# Fitting a minibinder to a bacterial MoaF-like domain

How do you cover a protein surface where oily side chains lie among polar and charged ones? This site, mostly β-strands on a bacterial MoaF-like domain-containing protein, poses that problem for a 93-residue minibinder. All structures and binding changes here come from computation, not measurement.

Target: MTEKDRKLILDGKTIDYTYEGGWRFKVLFYNGLAAYQFLGDDGETVSNSNEDIPYNSRIIRDDLYHVVWHEKNIGDLVSLVIDTEKNRIHSAALLDYRGSKPILHFESGDIHDFSDE

Starting binder: MSLSVLQEIEDVLEDRNFIRASPRLRQFVARQADDEDANADEFAIAANLYDDDDDPFLALTFLYYDEDDDDWGWFSMIVYPDDAEELLEALLD

Here is the predicted structure of the unmutated complex.
């Protein structure tokens, strides 16, 4: 199916972006998985990281992607719309979904790099 | 172009953690999602409204608990304005 074929589109790519709140992320996609580093405001110091995160993706149209990953262990589900023409990224995340007060968090940001590794 | 209906859907979803999987919602999901059979009692739904000049859409991500598998499932879909009113009716059912 088209959806399953799209899951492999991002393998081998990285994205480097900063949300408007000042939080920077670097993400690597590999073998149907994602890994990220959360870099603080200085863009150099890793504050948090995760790896081997199952992800799903699709091309909505040229230069426009929908990426979803599921951090089951911490109870987070992250949805990203990635626009490589405008260099914008938009997040909707369901945070702590097993907890008593799940948070639906929205953020937008700027893409610094989207490339093959 | 039904940008206002897409925004209304986003507003409905922002106020809720989990939404009952009514028969209309299950039917909508079965048509729009690839392999999903809509066998869940409720969904948590994260919505990204992408307001492009001519081609707005909602990027939706669904989370559900599968009691048969005792595990969490998730999937996604893109909803364009042509399908937006059907989705809204299903969410308000």
């Amino acid at each position: 199916m088209t959806e399953k074929d799209r899951k492999l589109i991002l393998d081998g790519k990285t994205i480097d972006y900063t949300y408007e709140g000042g939080w920077r992320f670097k993400v690597l996609f590999y073998n149907g998985l994602a890994a990220y580093q959360f870099l603080g405001d200085d863009g150099e110091t890793v504050s948090n990281s995760n790896e081997d995160i199952p992800y799903n993706s699709r091309i909505i149209r040229d230069d426009l992607y929908h990426v979803v990953w599921h951090e089951k262990n911490i109870g987070d589900l992250v949805s990203l719309v990635i626009d490589t023409e405008k260099n914008r990224i938009h997040s909707a995340a369901l945070l702590d979904y097993r907890g008593s007060k799940p948070i639906l968090h929205f953020e937008s940001g700027d893409i610094h790099d989207f490339s093959d590794e | 172009m039904s940008l206002s209906v897409l925004q209304e859907i986003e507003d409905v979803l922002e106020d809720r953690n989990f939404i009952r999987a009514s028969p209309r919602l299950r039917q909508f999901v079965a048509r729009q999602a690839d392999d999903e059979d809509a066998n869940a009692d409720e969904f948590a739904i994260a919505a990204n409204l992408y307001d492009d000049d001519d081609d707005p859409f909602l990027a939706l991500t669904f989370l559900y608990y599968d009691e048969d598998d005792d595990d969490w499932g998730w999937f996604s879909m893109i909803v364009y304005p042509d399908d937006a009113e059907e989705l809204l009716e299903a969410l308000l059912d």

Each mutant is built on the current lead, the best design so far, and compared with it. Swaps always refer to the binder.

## 1. E14→Q and N17→V

Is this mutant predicted to bind more strongly than the starting design?

Result: Yes, more strongly, and it becomes the current lead. Position 14, in the first helix, still packs on target F106, and loop position 17 on target P102. Shedding a charge and a polar amide may suit these nonpolar partners, though neither swap is isolated.

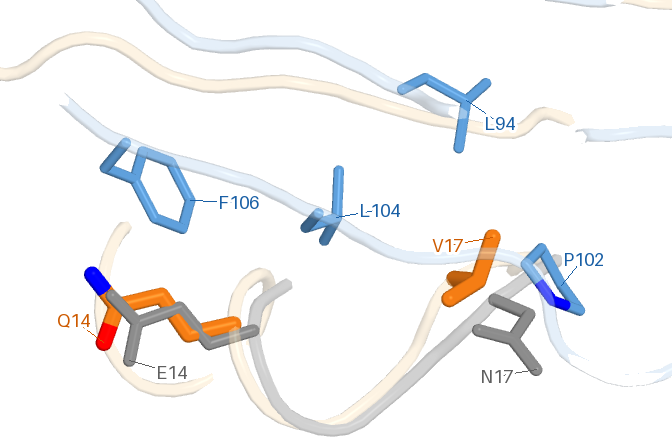
E14→Q and N17→V near target P102 and F106, with old side chains gray, new ones orange and target residues blue. These views use one predicted model apiece and draw its polar contacts as dashes; only those that persist from model to model count as bonds in the text.

## 2. L13→V and L63→F

Is predicted binding diminished in this mutant?

Result: Yes, diminished. Helix position 13 only grazes target L104 either way. On strand 2, F63 keeps leucine's contacts with target L77, L94 and Y97 and adds H70, but binder W72 and W74 lose packing on target R98 and P54, respectively.

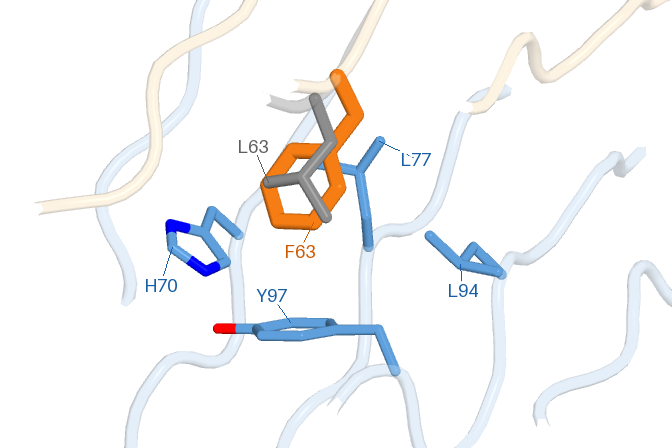
L63→F among target H70, L77, L94 and Y97.

## 3. R16→E and Y50→F

Do these swaps damage predicted binding?

Result: They don't; it is stable. Loop position 16 remains peripheral. On strand 1, F50 retains target L64 but loses V81, H90 and the hydrogen bond to D83, so tyrosine's hydroxyl appears dispensable.

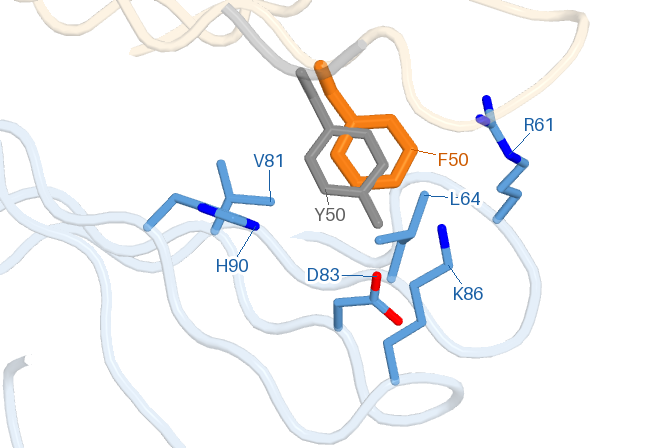
Y50→F near target L64, V81, D83 and H90.

## 4. Q7→R and L63→F

Is this mutant a stronger predicted binder than the current lead?

Result: No, equivalent. Helix position 7 has no lasting target contact, and F63 again adds target H70. Phenylalanine seems tolerated, which casts suspicion on L13→V in mutant 2.

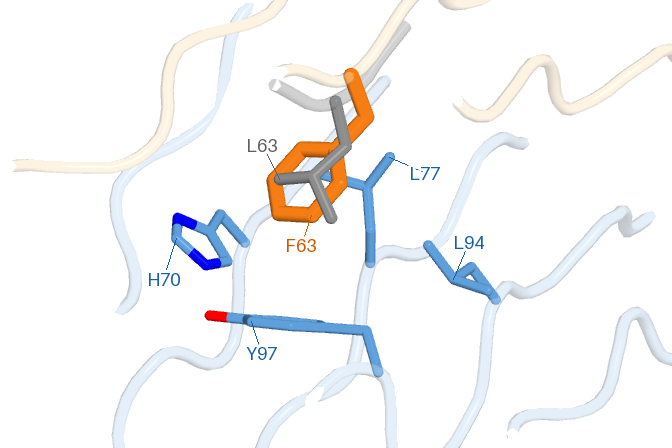
L63→F beside target H70, L77, L94 and Y97.

## 5. W74→Q and I78→L

Is modelled binding diminished here?

Result: Yes, diminished. Both swaps lie on strand 3. Q74 hydrogen-bonds to target H70 but loses tryptophan's packing on P54, while L78 keeps target I60 and loses R58 and H66. The new polar bond probably cannot repay the lost packing.

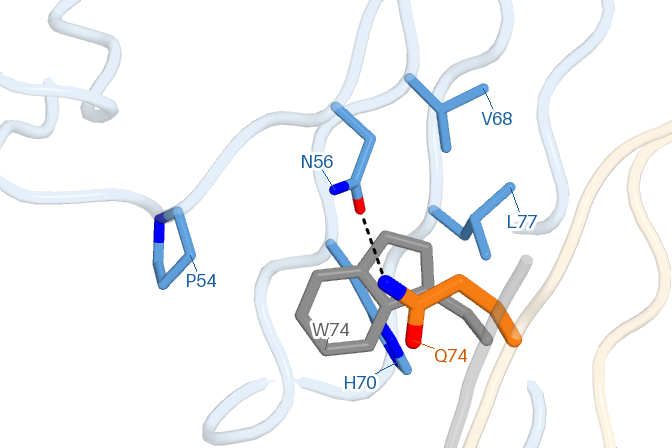
W74→Q near target P54, H70 and L77.

## 6. F57→W and A59→V

Do these swaps harm expected binding?

Result: They do, severely. On strand 2, W57 keeps target L64 but leaves I60, and V59 loses alanine's contact with target H66. The binder shifts, suggesting too little room for the combined bulk.

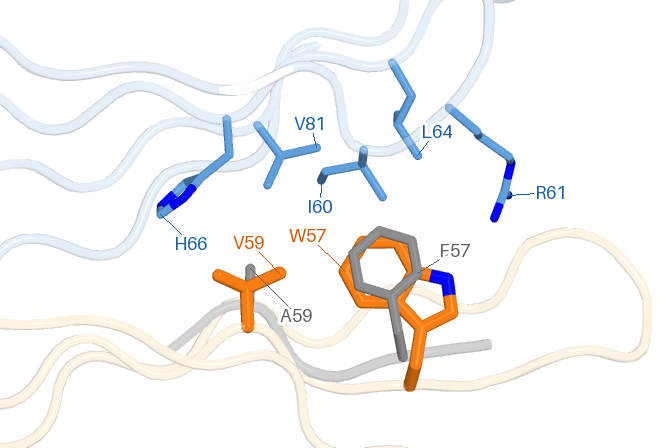
F57→W and A59→V near target I60, L64 and H66.

## 7. A59→H and M77→K

Is this mutant predicted to bind more strongly than the current lead?

Result: No, far more weakly. No reliable bound arrangement emerges. Histidine may crowd target H66, where alanine fitted, and lysine puts a positive charge on strand 3 where methionine grazed target R58. Either could be responsible.

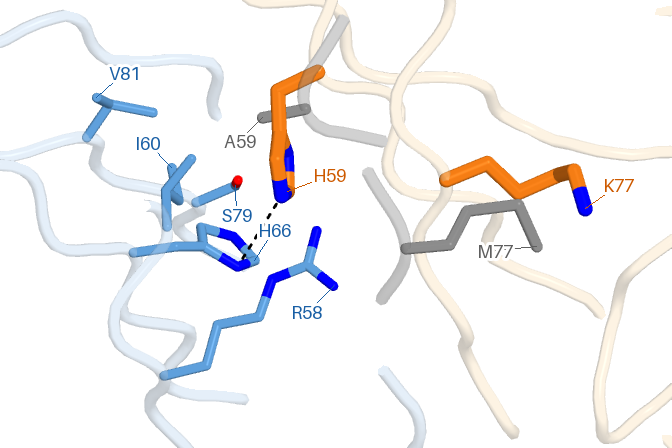
A59→H and M77→K near target R58 and H66.

## 8. Y50→S and W74→T

Is predicted binding diminished by this pair?

Result: Yes, greatly, and the binder's placement becomes uncertain. Y50 covered target L64, V81 and H90, while W74 covered target P54, H70 and L77. Small polar replacements presumably leave both patches bare.

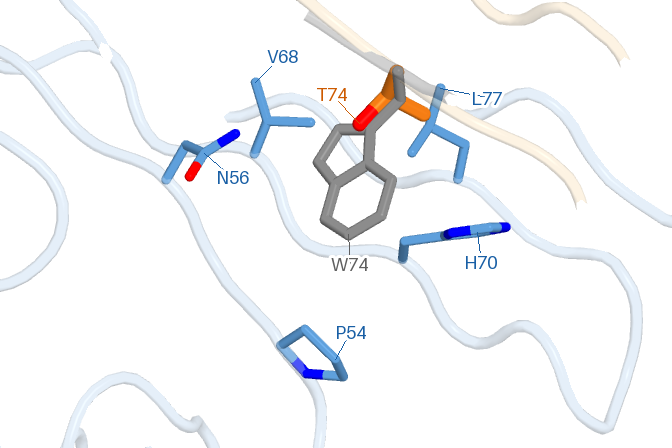
W74→T near target P54, H70 and L77, with the mutant overlaid on the earlier design's pose.

## 9. T61→Y and D71→K

Do these swaps damage modelled binding?

Result: They do; it suffers badly. On strand 2, Y61 trades threonine's hydrogen bonds to target H66 and S79 for broader packing and a bond to the target W69 backbone. On strand 3, K71 loses the salt bridge to target K72. Crowding or like-charge repulsion may outweigh the extra packing.

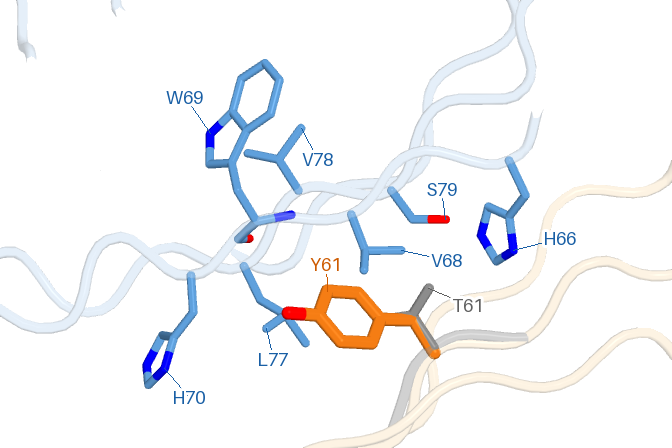
T61→Y near target V68, W69, L77 and S79.

## 10. A46→L and T61→L

Is this mutant a stronger predicted binder than the current lead?

Result: Yes, stronger, so both swaps are carried forward. On strand 1, A46 hardly reached the target, whereas L46 packs on target L77, S79, A92, A93 and L94, plausibly filling a mostly hydrophobic gap. L61 gives up threonine's hydrogen bonds but packs on target V68, L77 and S79.

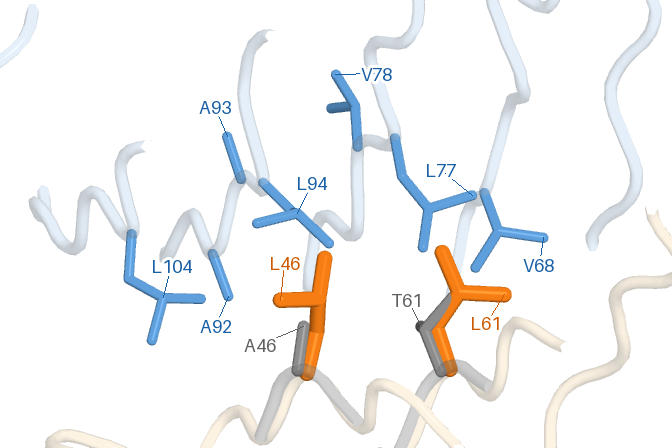
A46→L and T61→L near target V68, L77, A92 and L94.

## 11. E10→Q and W74→F

Is expected binding diminished in this mutant?

Result: No, it is undiminished, though no better. Q10, in the first helix, merely brushes target F106. F74 loses the hydrogen bond to target H70 but preserves packing on P54, Y55, V68, W69 and H70. A smaller aromatic ring seems sufficient.

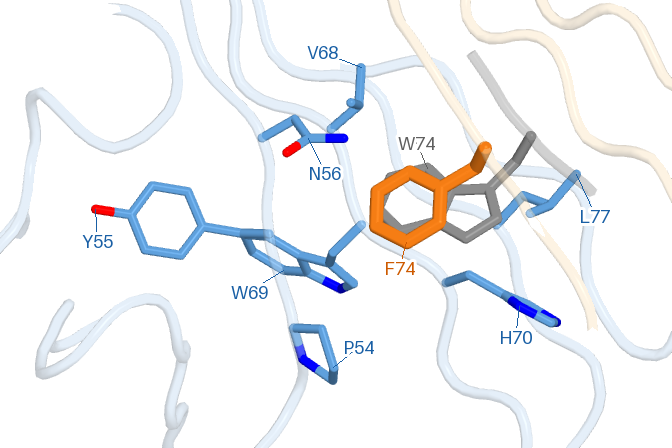
W74→F near target P54, Y55, V68 and H70.

## 12. E10→Q and D37→N

Does neutralizing these acids damage predicted binding?

Result: It doesn't; binding is stable. Neither helix position 10 nor loop position 37 steadily touches the target, before or after.

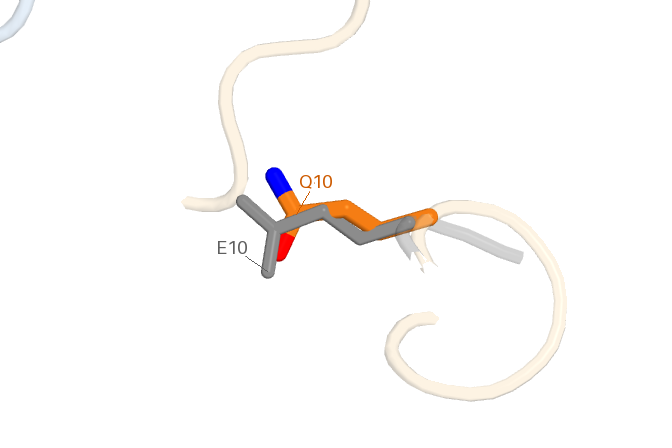
E10→Q, with no target residue close enough to draw.

## 13. L46→Y and I78→T

Is this mutant expected to bind more strongly than the current lead?

Result: No, far more weakly, with no dependable docking. Tyrosine may overfill leucine's space by target A92 and L94, while threonine offers less nonpolar surface where I78 met target R58, I60 and H66.

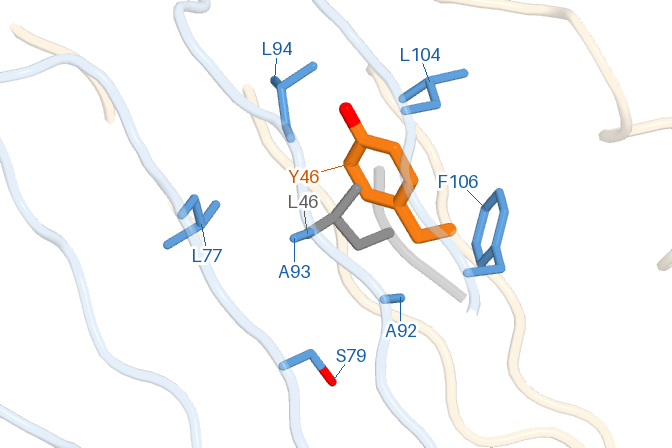
L46→Y near target L77, A92 and L94.

## 14. E10→Q and I78→V

Is modelled binding diminished by these swaps?

Result: No, undiminished. Q10 stays clear of the target. V78 keeps only target I60, so isoleucine's reach to R58 and H66 appears optional.

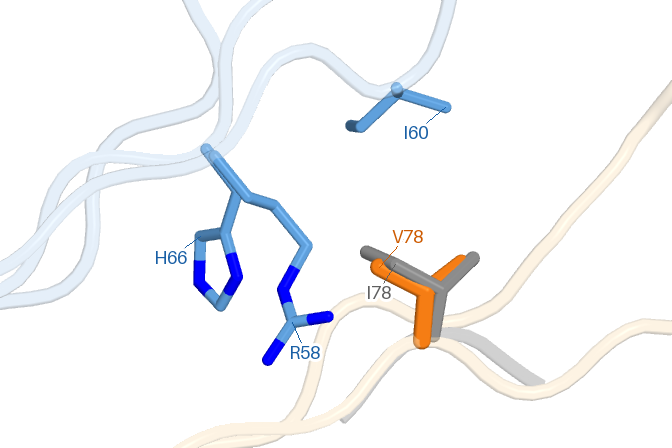
I78→V near target R58, I60 and H66.

## 15. E10→Q and L61→T

Does this pair harm predicted binding?

Result: It doesn't; binding holds. Q10 again makes no steady contact, while T61 regains its hydrogen bonds to target H66 and S79. Since this reversal costs nothing evident, A46→L probably supplied the gain in mutant 10.

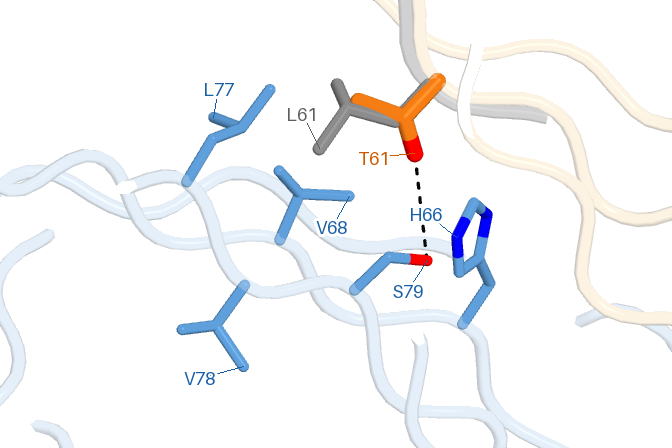
L61→T near target H66, V68, L77 and S79.

## 16. A44→K and D71→N

Is this mutant a stronger predicted binder than the current lead?

Result: No, weaker. On strand 1, K44 packs on target L94, which alanine only skimmed, and binder V17 loses that contact. N71 reduces the salt bridge with target K72 to a hydrogen bond. Either the charge beside leucine or the lost ion pair could explain the drop.

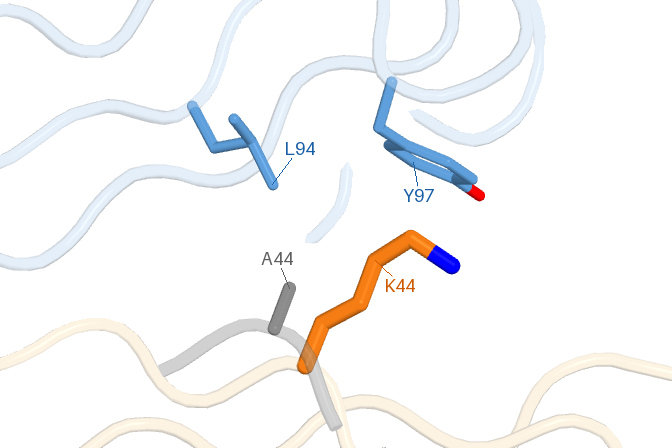
A44→K near target L94 and Y97.

## 17. L46→Y and Y50→Q

Is expected binding diminished here?

Result: Yes, sharply, and the model cannot place the binder confidently. Q50 removes the ring that lay on target L64. Y46 accompanies a second collapse, consistent with crowding, although it is never tested alone.

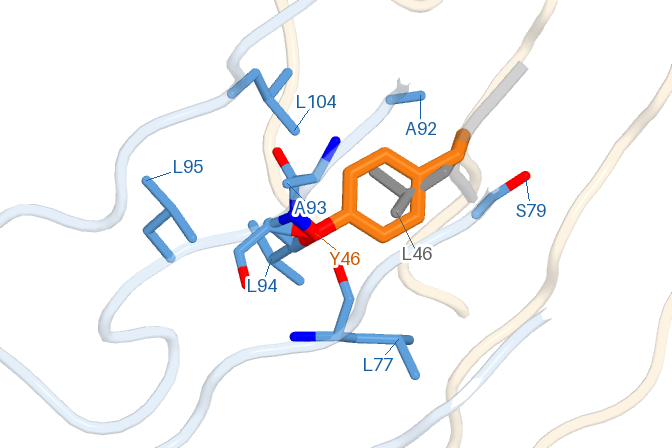
L46→Y beside target S79, A92 and L94.

## 18. Y50→R and F57→Y

Do these swaps damage predicted binding?

Result: They do, severely. R50 forms a salt bridge with target D83 but abandons L64 and approaches the positive R61 and K86. Y57 keeps target I60 and L64 while losing R61. Repulsion and lost packing at position 50 are plausible causes, though Y57 may contribute.

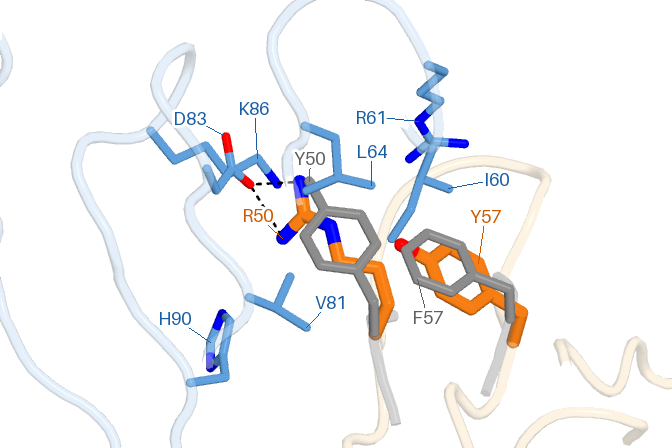
Y50→R and F57→Y near target R61, L64, D83 and K86.

## What this target wants

The best design is mutant 10, which carries E14→Q, N17→V, A46→L and T61→L and is predicted to bind more strongly than the start.

Final binder: MSLSVLQEIEDVLQDRVFIRASPRLRQFVARQADDEDANADEFAILANLYDDDDDPFLALLFLYYDEDDDDWGWFSMIVYPDDAEELLEALLD

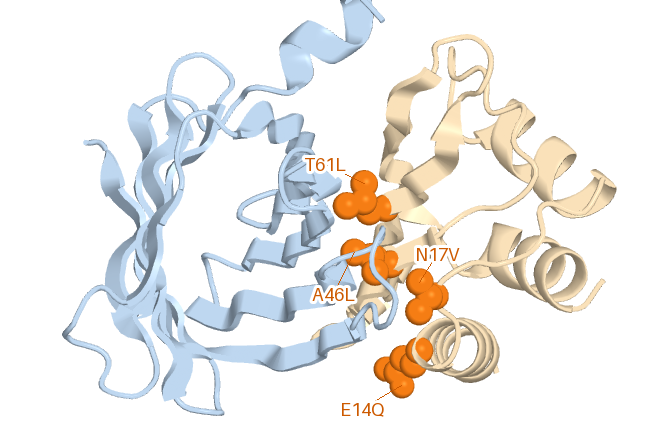
The final complex, with the target pale blue, the binder pale orange and side chains changed from the start as orange spheres.

The predictions favor nonpolar side chains sized to the target's strands. On the binder, that means leucine at 46 against target L77, A92 and L94, phenylalanine at 57 against target I60 and L64, and a small alanine at 59 against target H66. They favor aromatic rings at binder positions 50 (tyrosine or phenylalanine) and 74 (tryptophan or phenylalanine). Position 61 accepts leucine or threonine, 63 leucine or phenylalanine, and 78 isoleucine or valine.

At the edges, they favor binder Q14 and V17 together, by target F106 and P102, and an acid at 71 facing target K72. They disfavor tyrosine at 46 or 61, extra bulk at 57 and 59, and non-aromatic polar or charged replacements at 50 and 74. Because the swaps came in pairs, these preferences remain inferences.